Q: The target is bacterial SsrA-binding protein, with this sequence: MKIVNKKATFDYTISERLEAGIQLTGAEVKSIRSGHASLEGSFVRVIGSEAYLVNAQIFPFQYARPEGYDPKRTRKLLLHRRELISLHSKSEGAHLTLVPLSWYTKGPFIKLEIGVAKGKKEYEKRETIKKRDHRRELEKEYRGKVR

The starting design is a 94-residue minibinder: EEEEEDDNLVQISFPYELDEGLEAEDFPDGSADQTVEVNPETRIVRITLRKKGGDKELVIEVPVPDENLAEALSVKVEKDSDDTLWIAVTIRLQ

In silico complex, binder last:
Amino acid sequence: MKIVNKKATFDYTISERLEAGIQLTGAEVKSIRSGHASLEGSFVRVIGSEAYLVNAQIFPFQYARPEGYDPKRTRKLLLHRRELISLHSKSEGAHLTLVPLSWYTKGPFIKLEIGVAKGKKEYEKRETIKKRDHRRELEKEYRGKVR
Amino acid sequence: EEEEEDDNLVQISFPYELDEGLEAEDFPDGSADQTVEVNPETRIVRITLRKKGGDKELVIEVPVPDENLAEALSVKVEKDSDDTLWIAVTIRLQ
């Protein structure tokens, strides 16, 4: 089973992809395995030394809506320390966006794929400037790995 | 019923970086040397993995937010890279 954020790759150029773990209740796991979740409008925030999935929705699995369940509750993501440090550094650059690309299951594991993203309009604009006046723009041009 | 059984479970999936000197191939999944314990008072799940063929243990403690932890049902371990593991723990509530 895989829940895809189709708009993410349409709106952004993805330069890196990472896998993250996530802590879920049993009901949330069942909802995700049944495809009852959405990544639309969600994003990843890095605050201090932790990463969070914000605004992603996991629909309640039961017919009745349990009191106090927020389908869009912020959820803590679990990453390799090395990756978390890298994302924190890139997030402080203020021009990179962290977008969830997919939620998927692999055997007993539920994983979230995160993309390090740049807006396509920004990327396309820089390529145009590079063709037009490359000497001056080379000083302003950002390398793909930096952006 | 059967839908409510899933509501009685918590599952945590996470990558874990090994300390220097340990390698992921030393901790194969399905080893008889894997144990998982729950301390319901502290809400900490303790995973113990023993190095294959050796005396070393890897102890991983994971806080779990549910207040009604009862019993750890399973741990699954998969190699992610030479120095990292993917771990999944399933815990029964109450």
């Amino acid at each position: 089973m895989k829940i895809v954020n189709k708009k993410a790759t349409f709106d952004y150029t993805i330069s890196e992809r990472l896998e993250a773990g996530i802590q879920l209740t049993g009901a949330e796991v069942k909802s995700i395995r049944s495809g009852h979740a959405s990544l639309e409008g969600s994003f990843v925030r890095v605050i201090g030394s932790e990463a969070y999935l914000v605004n992603a929705q996991i629909f309640p699995f039961q017919y009745a809506r349990p009191e106090g369940y927020d389908p869009k509750r912020t959820r803590k993501l679990l990453l390799h320390r090395r990756e978390l440090i890298s994302l924190h550094s890139k997030s402080e650059g203020a021009h990179l966006t962290l977008v969830p690309l997919s939620w998927y299951t692999k055997g007993p594991f539920i994983k979230l794929e995160i993309g390090v993203a740049k807006g396509k309009k920004e990327y396309e604009k820089r390529e145009t400037i590079k063709k037009r006046d490359h000497r001056r723009e080379l000083e302003k041009e950002y390398r793909g790995k930096v952006r | 019923e059967e839908e409510e059984e899933d509501d009685n479970l918590v599952q945590i999936s996470f990558p874990y970086e090994l300390d220097e000197g340990l390698e992921a191939e030393d901790f194969p999944d399905g080893s008889a040397d894997q144990t998982v314990e729950v301390n319901p008072e502290t809400r900490i799940v303790r995973i113990t993995l023993r190095k294959k063929g050796g005396d070393k243990e890897l102890v991983i403690e994971v806080p779990v937010p549910d207040e009604n932890l009862a019993e750890a049902l399973s741990v699954k371990v998969e190699k992610d890279s030479d120095d990292t593991l993917w771990i999944a723990v399933t815990i029964r509530l109450q």

How does it sit on the target?

A: Every structure and binding effect discussed here is a computational prediction, not a measurement. The binder's first strand pairs with the target through backbone hydrogen bonds, joining Leu9, Gln11 and Ser13 to target Gly26, Leu24 and Ile22. Its fifth and sixth strands lie against target Pro108 and Phe109, and acidic loop residues meet target Lys30 and Arg82. Each replacement is made on the template, meaning the best design so far.

Q: What does p.Glu78Lys in the binder do to affinity?

A: It reduces predicted affinity. Glu78, on the fifth strand, rests against target Phe109, and with lysine the binder has no reliable placement. A positive charge may be unwelcome so near target Lys106.

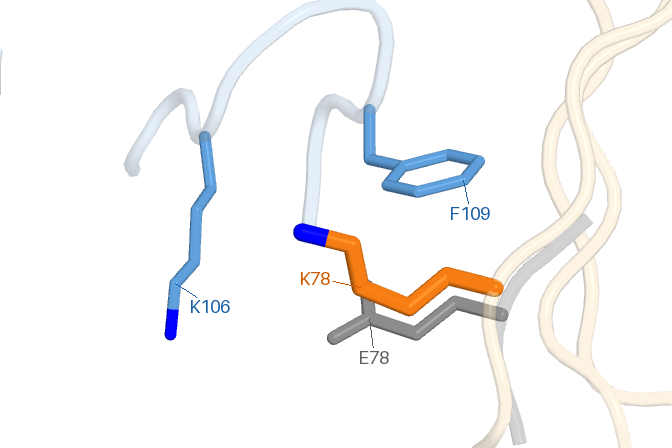
The p.Glu78Lys site, with the old side chain gray, the new one orange, and target Lys106 and Phe109 blue. These views use one predicted model apiece and draw its polar contacts as dashes; the text counts only contacts that most of the models share.

Q: After p.Asp83Ser, does binding go down?

A: No, it stays about level in the prediction. This loop position gives up its salt bridge to target Arg82, and serine finds no lasting partner. Other contacts come and go, but that bridge appears dispensable. The template keeps Asp83.

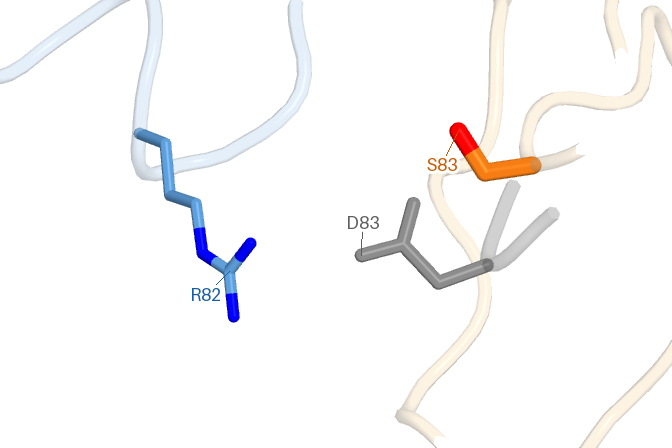
The p.Asp83Ser site with target Arg82.

Q: Is binding stronger or weaker with p.Glu78Phe?

A: Much weaker, as modelled. An aromatic ring might seem a good partner for target Phe109, yet the design has no dependable pose. Both replacements here remove a negative charge near target Lys106, which suggests that the charge matters.

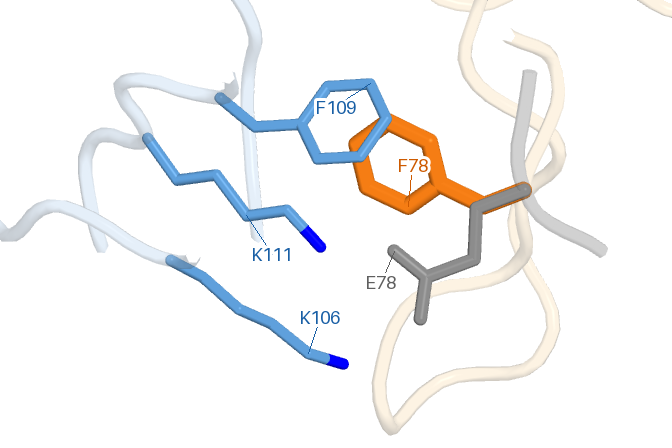
The p.Glu78Phe design overlaid on the template's pose, with target Lys106, Phe109 and Lys111.

Q: Would you expect p.Pro15Ile to loosen the binder's hold?

A: Yes, the predicted hold loosens greatly. Pro15, on the first strand, nestles against target Leu78, Leu79 and His80. Isoleucine is also hydrophobic but leaves the docking uncertain, so proline's compact ring or its restraint on the backbone may be what counts.

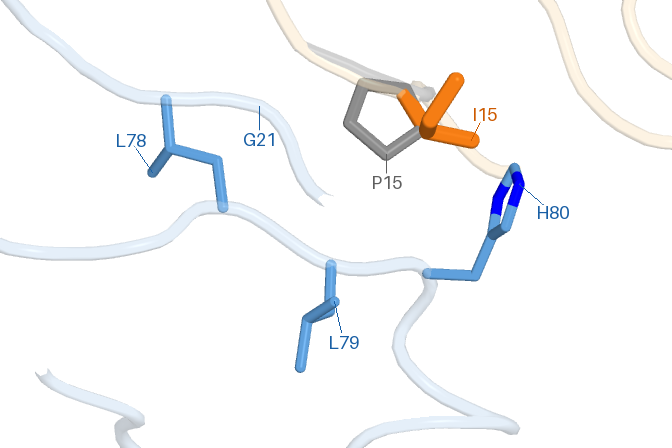
The p.Pro15Ile design overlaid on the template's pose, with target Leu78, Leu79 and His80.

Q: How does p.Glu4Ser affect affinity?

A: It leaves computed affinity about the same, and the template stands. Neither residue at this loop position touches the target steadily. Contacts from binder Pro15 to target Leu78 and binder Asp80 to target His80 drop out at no evident cost.

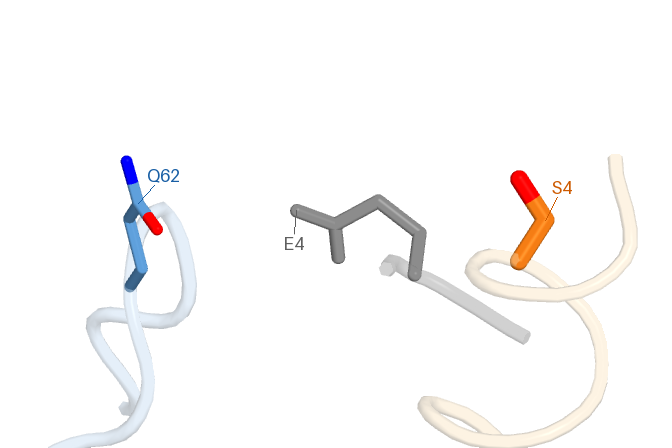
The p.Glu4Ser site with target Gln62.

Q: Does binding fall after p.Glu3Tyr?

A: No, it is predicted to stay roughly level. Glu3, in the same loop, only grazes target Lys30, and tyrosine finds no stable place for its ring on the target. The replacement is not kept.

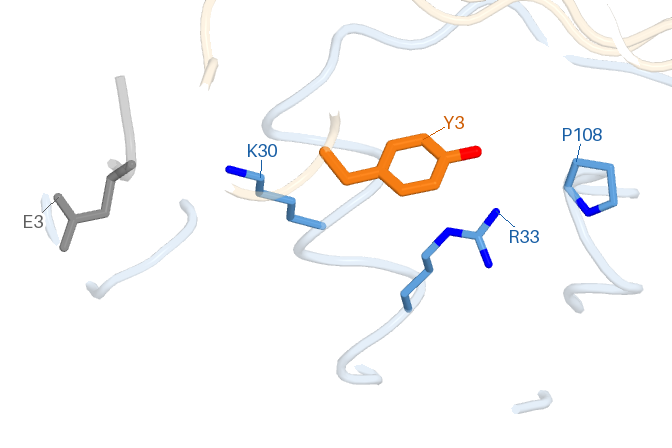
The p.Glu3Tyr site, with the template overlaid on the new pose, beside target Lys30, Arg33 and Pro108.

Q: Which word fits binding with p.Ala88Ile, stronger or weaker?

A: Weaker, by a large predicted margin. Ala88, on the sixth strand, sets its methyl group against target Pro108 and Phe109. With isoleucine no convincing complex forms, probably because the branched side chain needs more room than there is.

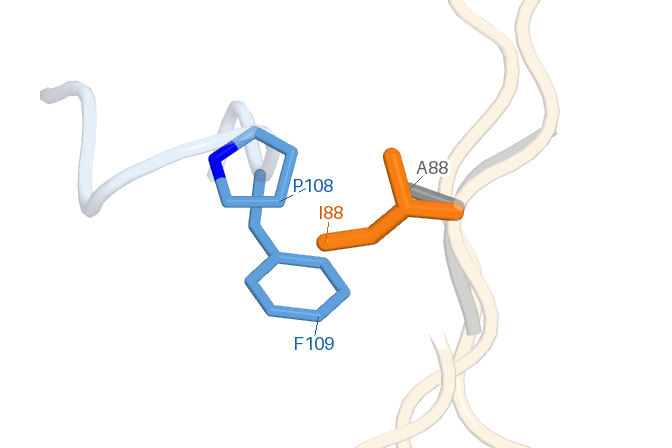
The p.Ala88Ile design overlaid on the template's pose, with target Pro108 and Phe109.

Q: Is p.Ser13Asp likely to loosen the hold?

A: Yes, the modelled hold is far looser. Ser13 pairs with the backbone of target Ile22, touches Phe109 and hydrogen-bonds to the backbone of Ile110. Aspartate leaves the pose unresolved, plausibly because a charge is costly to bury between the paired strands.

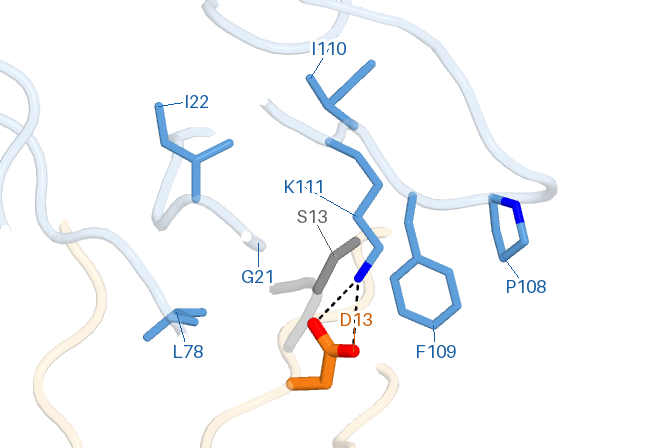
The p.Ser13Asp site with target Ile22, Phe109 and Ile110.

Q: What does p.Ser13Tyr do to affinity?

A: It sharply reduces expected affinity. Serine's contacts with target Ile22, Phe109 and Ile110 give way to an uncertain placement of the whole binder. Tyrosine keeps a hydroxyl, but its ring is presumably too large for this space.

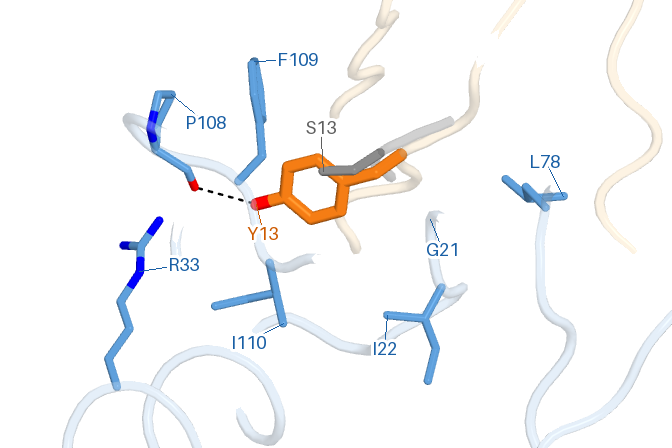
The p.Ser13Tyr site with target Gly21, Ile22, Phe109 and Ile110.

Q: With p.Ser13Thr, does binding go down?

A: No, predicted binding goes up, and this design becomes the template. Threonine keeps the contacts with target Ile22 and Phe109 and adds packing against Gly21, though the hydrogen bond to Ile110 is lost. Elsewhere, binder Val10 meets target Gln23 while binder Ala88 leaves target Pro108. The extra methyl group probably fills a small gap.

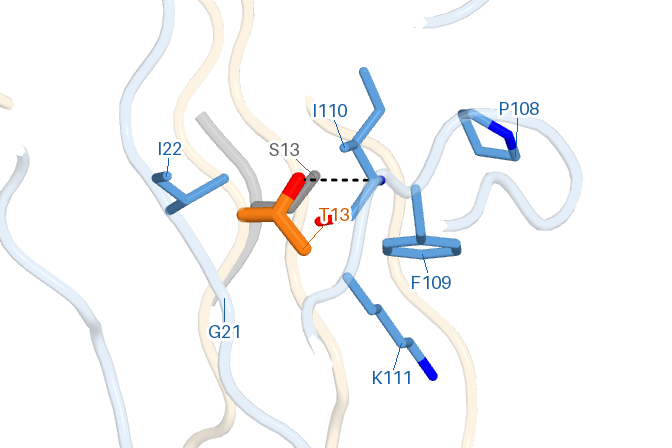
The p.Ser13Thr site with target Gly21, Ile22, Phe109 and Ile110.

Q: Stronger or weaker with p.Thr84Asp?

A: Stronger, according to the prediction. Thr84, on the sixth strand, leans on target His80. Aspartate preserves that contact and adds a salt bridge to target Arg82, the likely source of the gain. Asp84 joins Thr13 in the template.

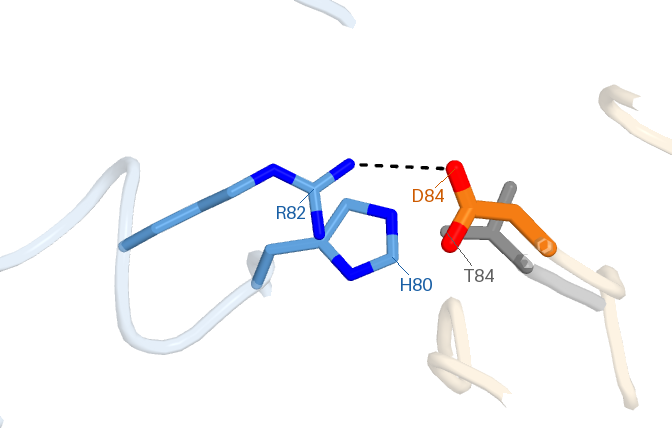
The p.Thr84Asp site with target His80 and Arg82.

Q: Would p.Pro15Ser loosen the binder's grip?

A: Yes, the computed grip slackens severely. Where proline fits against target Leu78, Leu79 and His80, serine yields no trustworthy pose. Being small seems insufficient, perhaps because serine lacks both the ring's nonpolar surface and its rigidity.

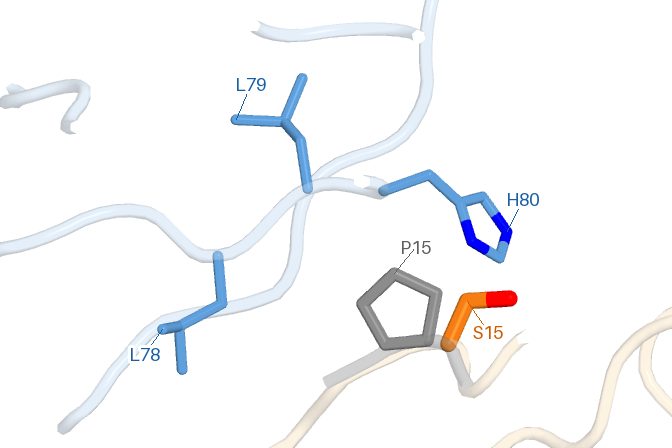
The p.Pro15Ser design overlaid on the template's pose, with target Leu78, Leu79 and His80.

Q: What happens to affinity with p.Gln11Tyr?

A: It is predicted to rise. In the template, Gln11 on the first strand pairs with target Leu24, touches Val29 and hydrogen-bonds to the backbone of Pro108. Tyrosine trades that last bond for packing against target Gly26 and Ile110, and its ring seems to suit this largely nonpolar patch. Binder Thr13 also gains packing and a hydrogen bond with target Ile110, and binder Ala88 returns to target Pro108. Tyr11 is carried forward.

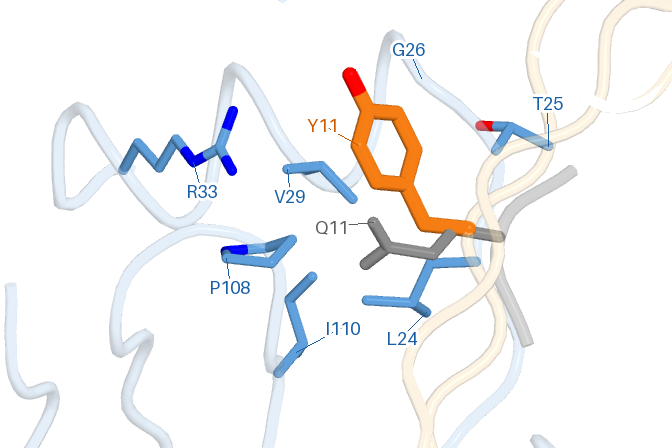
The p.Gln11Tyr site with target Leu24, Gly26, Val29 and Ile110.

Q: Does binding drop after p.Tyr11His?

A: Yes, modelled binding drops steeply. Histidine maintains neither tyrosine's packing against target Gly26, Val29 and Ile110 nor its backbone bond to Leu24, and binder Asp6 loses its salt bridge to target Lys30. The smaller, more polar ring may fit poorly, though the contacts don't explain why glutamine stays engaged where histidine cannot.

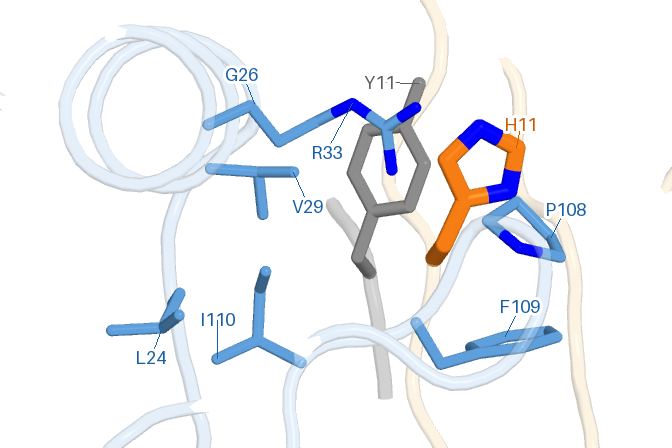
The p.Tyr11His site with target Leu24, Gly26, Val29 and Ile110.

Q: Is the p.Thr13Gln design a stronger or weaker binder?

A: It is expected to be far weaker. Glutamine still touches target Phe109 and reaches Lys111 with a hydrogen bond, but loses threonine's contacts with Gly21, Ile22 and Ile110. The binder shifts, making some new contacts while breaking its Leu9 backbone bond to target Gly26 and its Asp6 salt bridge to target Lys30. The longer side chain seems to pry the paired strands apart.

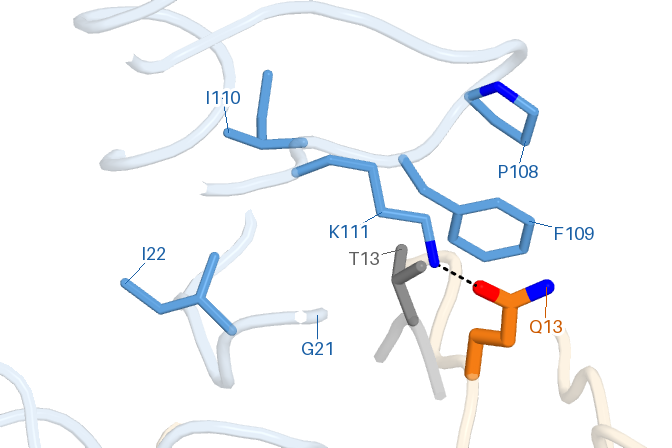
The p.Thr13Gln site with target Ile22, Phe109, Ile110 and Lys111.

Q: Would you expect a looser hold from p.Thr35Ser?

A: No, the predicted hold is essentially unchanged. This position is on the second strand, where neither residue has a persistent target contact. The template keeps threonine.

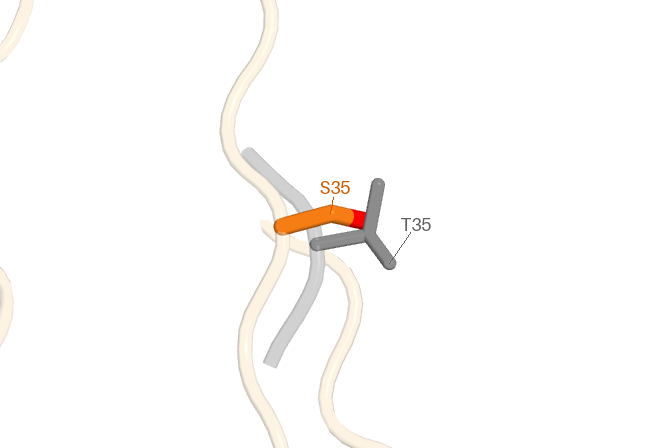
The p.Thr35Ser site, with no target residue near enough to draw.

Q: What does p.Pro15Leu do to affinity?

A: It greatly reduces computed affinity. Proline's seat against target Leu78, Leu79 and His80 gives way to a doubtful docking. Since leucine, isoleucine and serine all fare badly, the site probably depends on proline's particular shape.

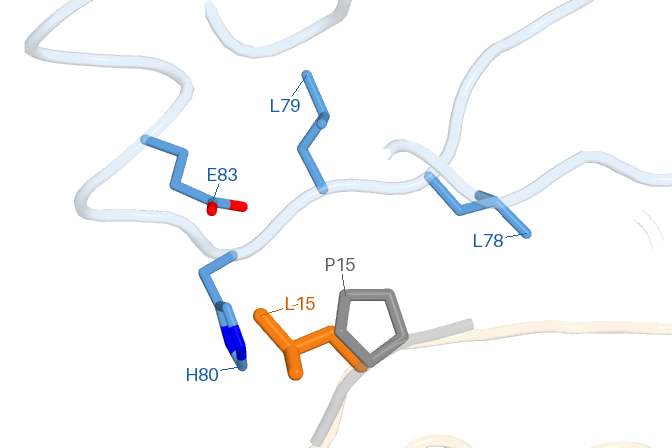
The p.Pro15Leu design overlaid on the template's pose, with target Leu78, Leu79 and His80.

Q: Which design is best overall?

A: The one combining p.Gln11Tyr, p.Ser13Thr and p.Thr84Asp. It is predicted to bind far better than the starting design, with a confidently modelled interface. Its sequence is: EEEEEDDNLVYITFPYELDEGLEAEDFPDGSADQTVEVNPETRIVRITLRKKGGDKELVIEVPVPDENLAEALSVKVEKDSDDDLWIAVTIRLQ

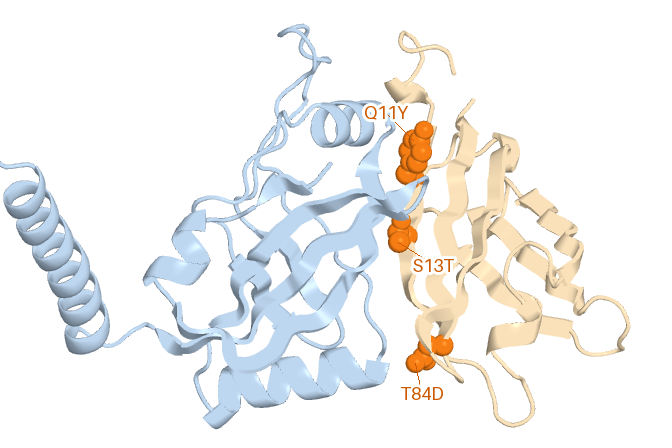
The whole final complex, with the target pale blue, the binder pale orange, and side chains that differ from the start as orange spheres.

Q: So what does this target want from a binder?

A: The predictions favor a strand that pairs with the backbone of target Ile22, Leu24 and Gly26 and carries closely fitting side chains. That means tyrosine at binder position 11 against target Val29 and Ile110, threonine at 13 between target Gly21 and Phe109, and proline at 15 against target Leu78, Leu79 and His80.

Alongside that strand, they favor a small alanine at binder position 88 and acidic residues at 78 and 84, which in the final design form salt bridges with target Lys106 and Arg82. Binder Trp86 covers a broad patch including target Phe109, though no replacement tests its importance. The replacements at binder positions 3, 4, 35 and 83 make little difference.

The predictions argue against histidine at 11, a charged, long or bulky side chain at 13, giving up proline at 15, removing the acid at 78 and adding bulk at 88.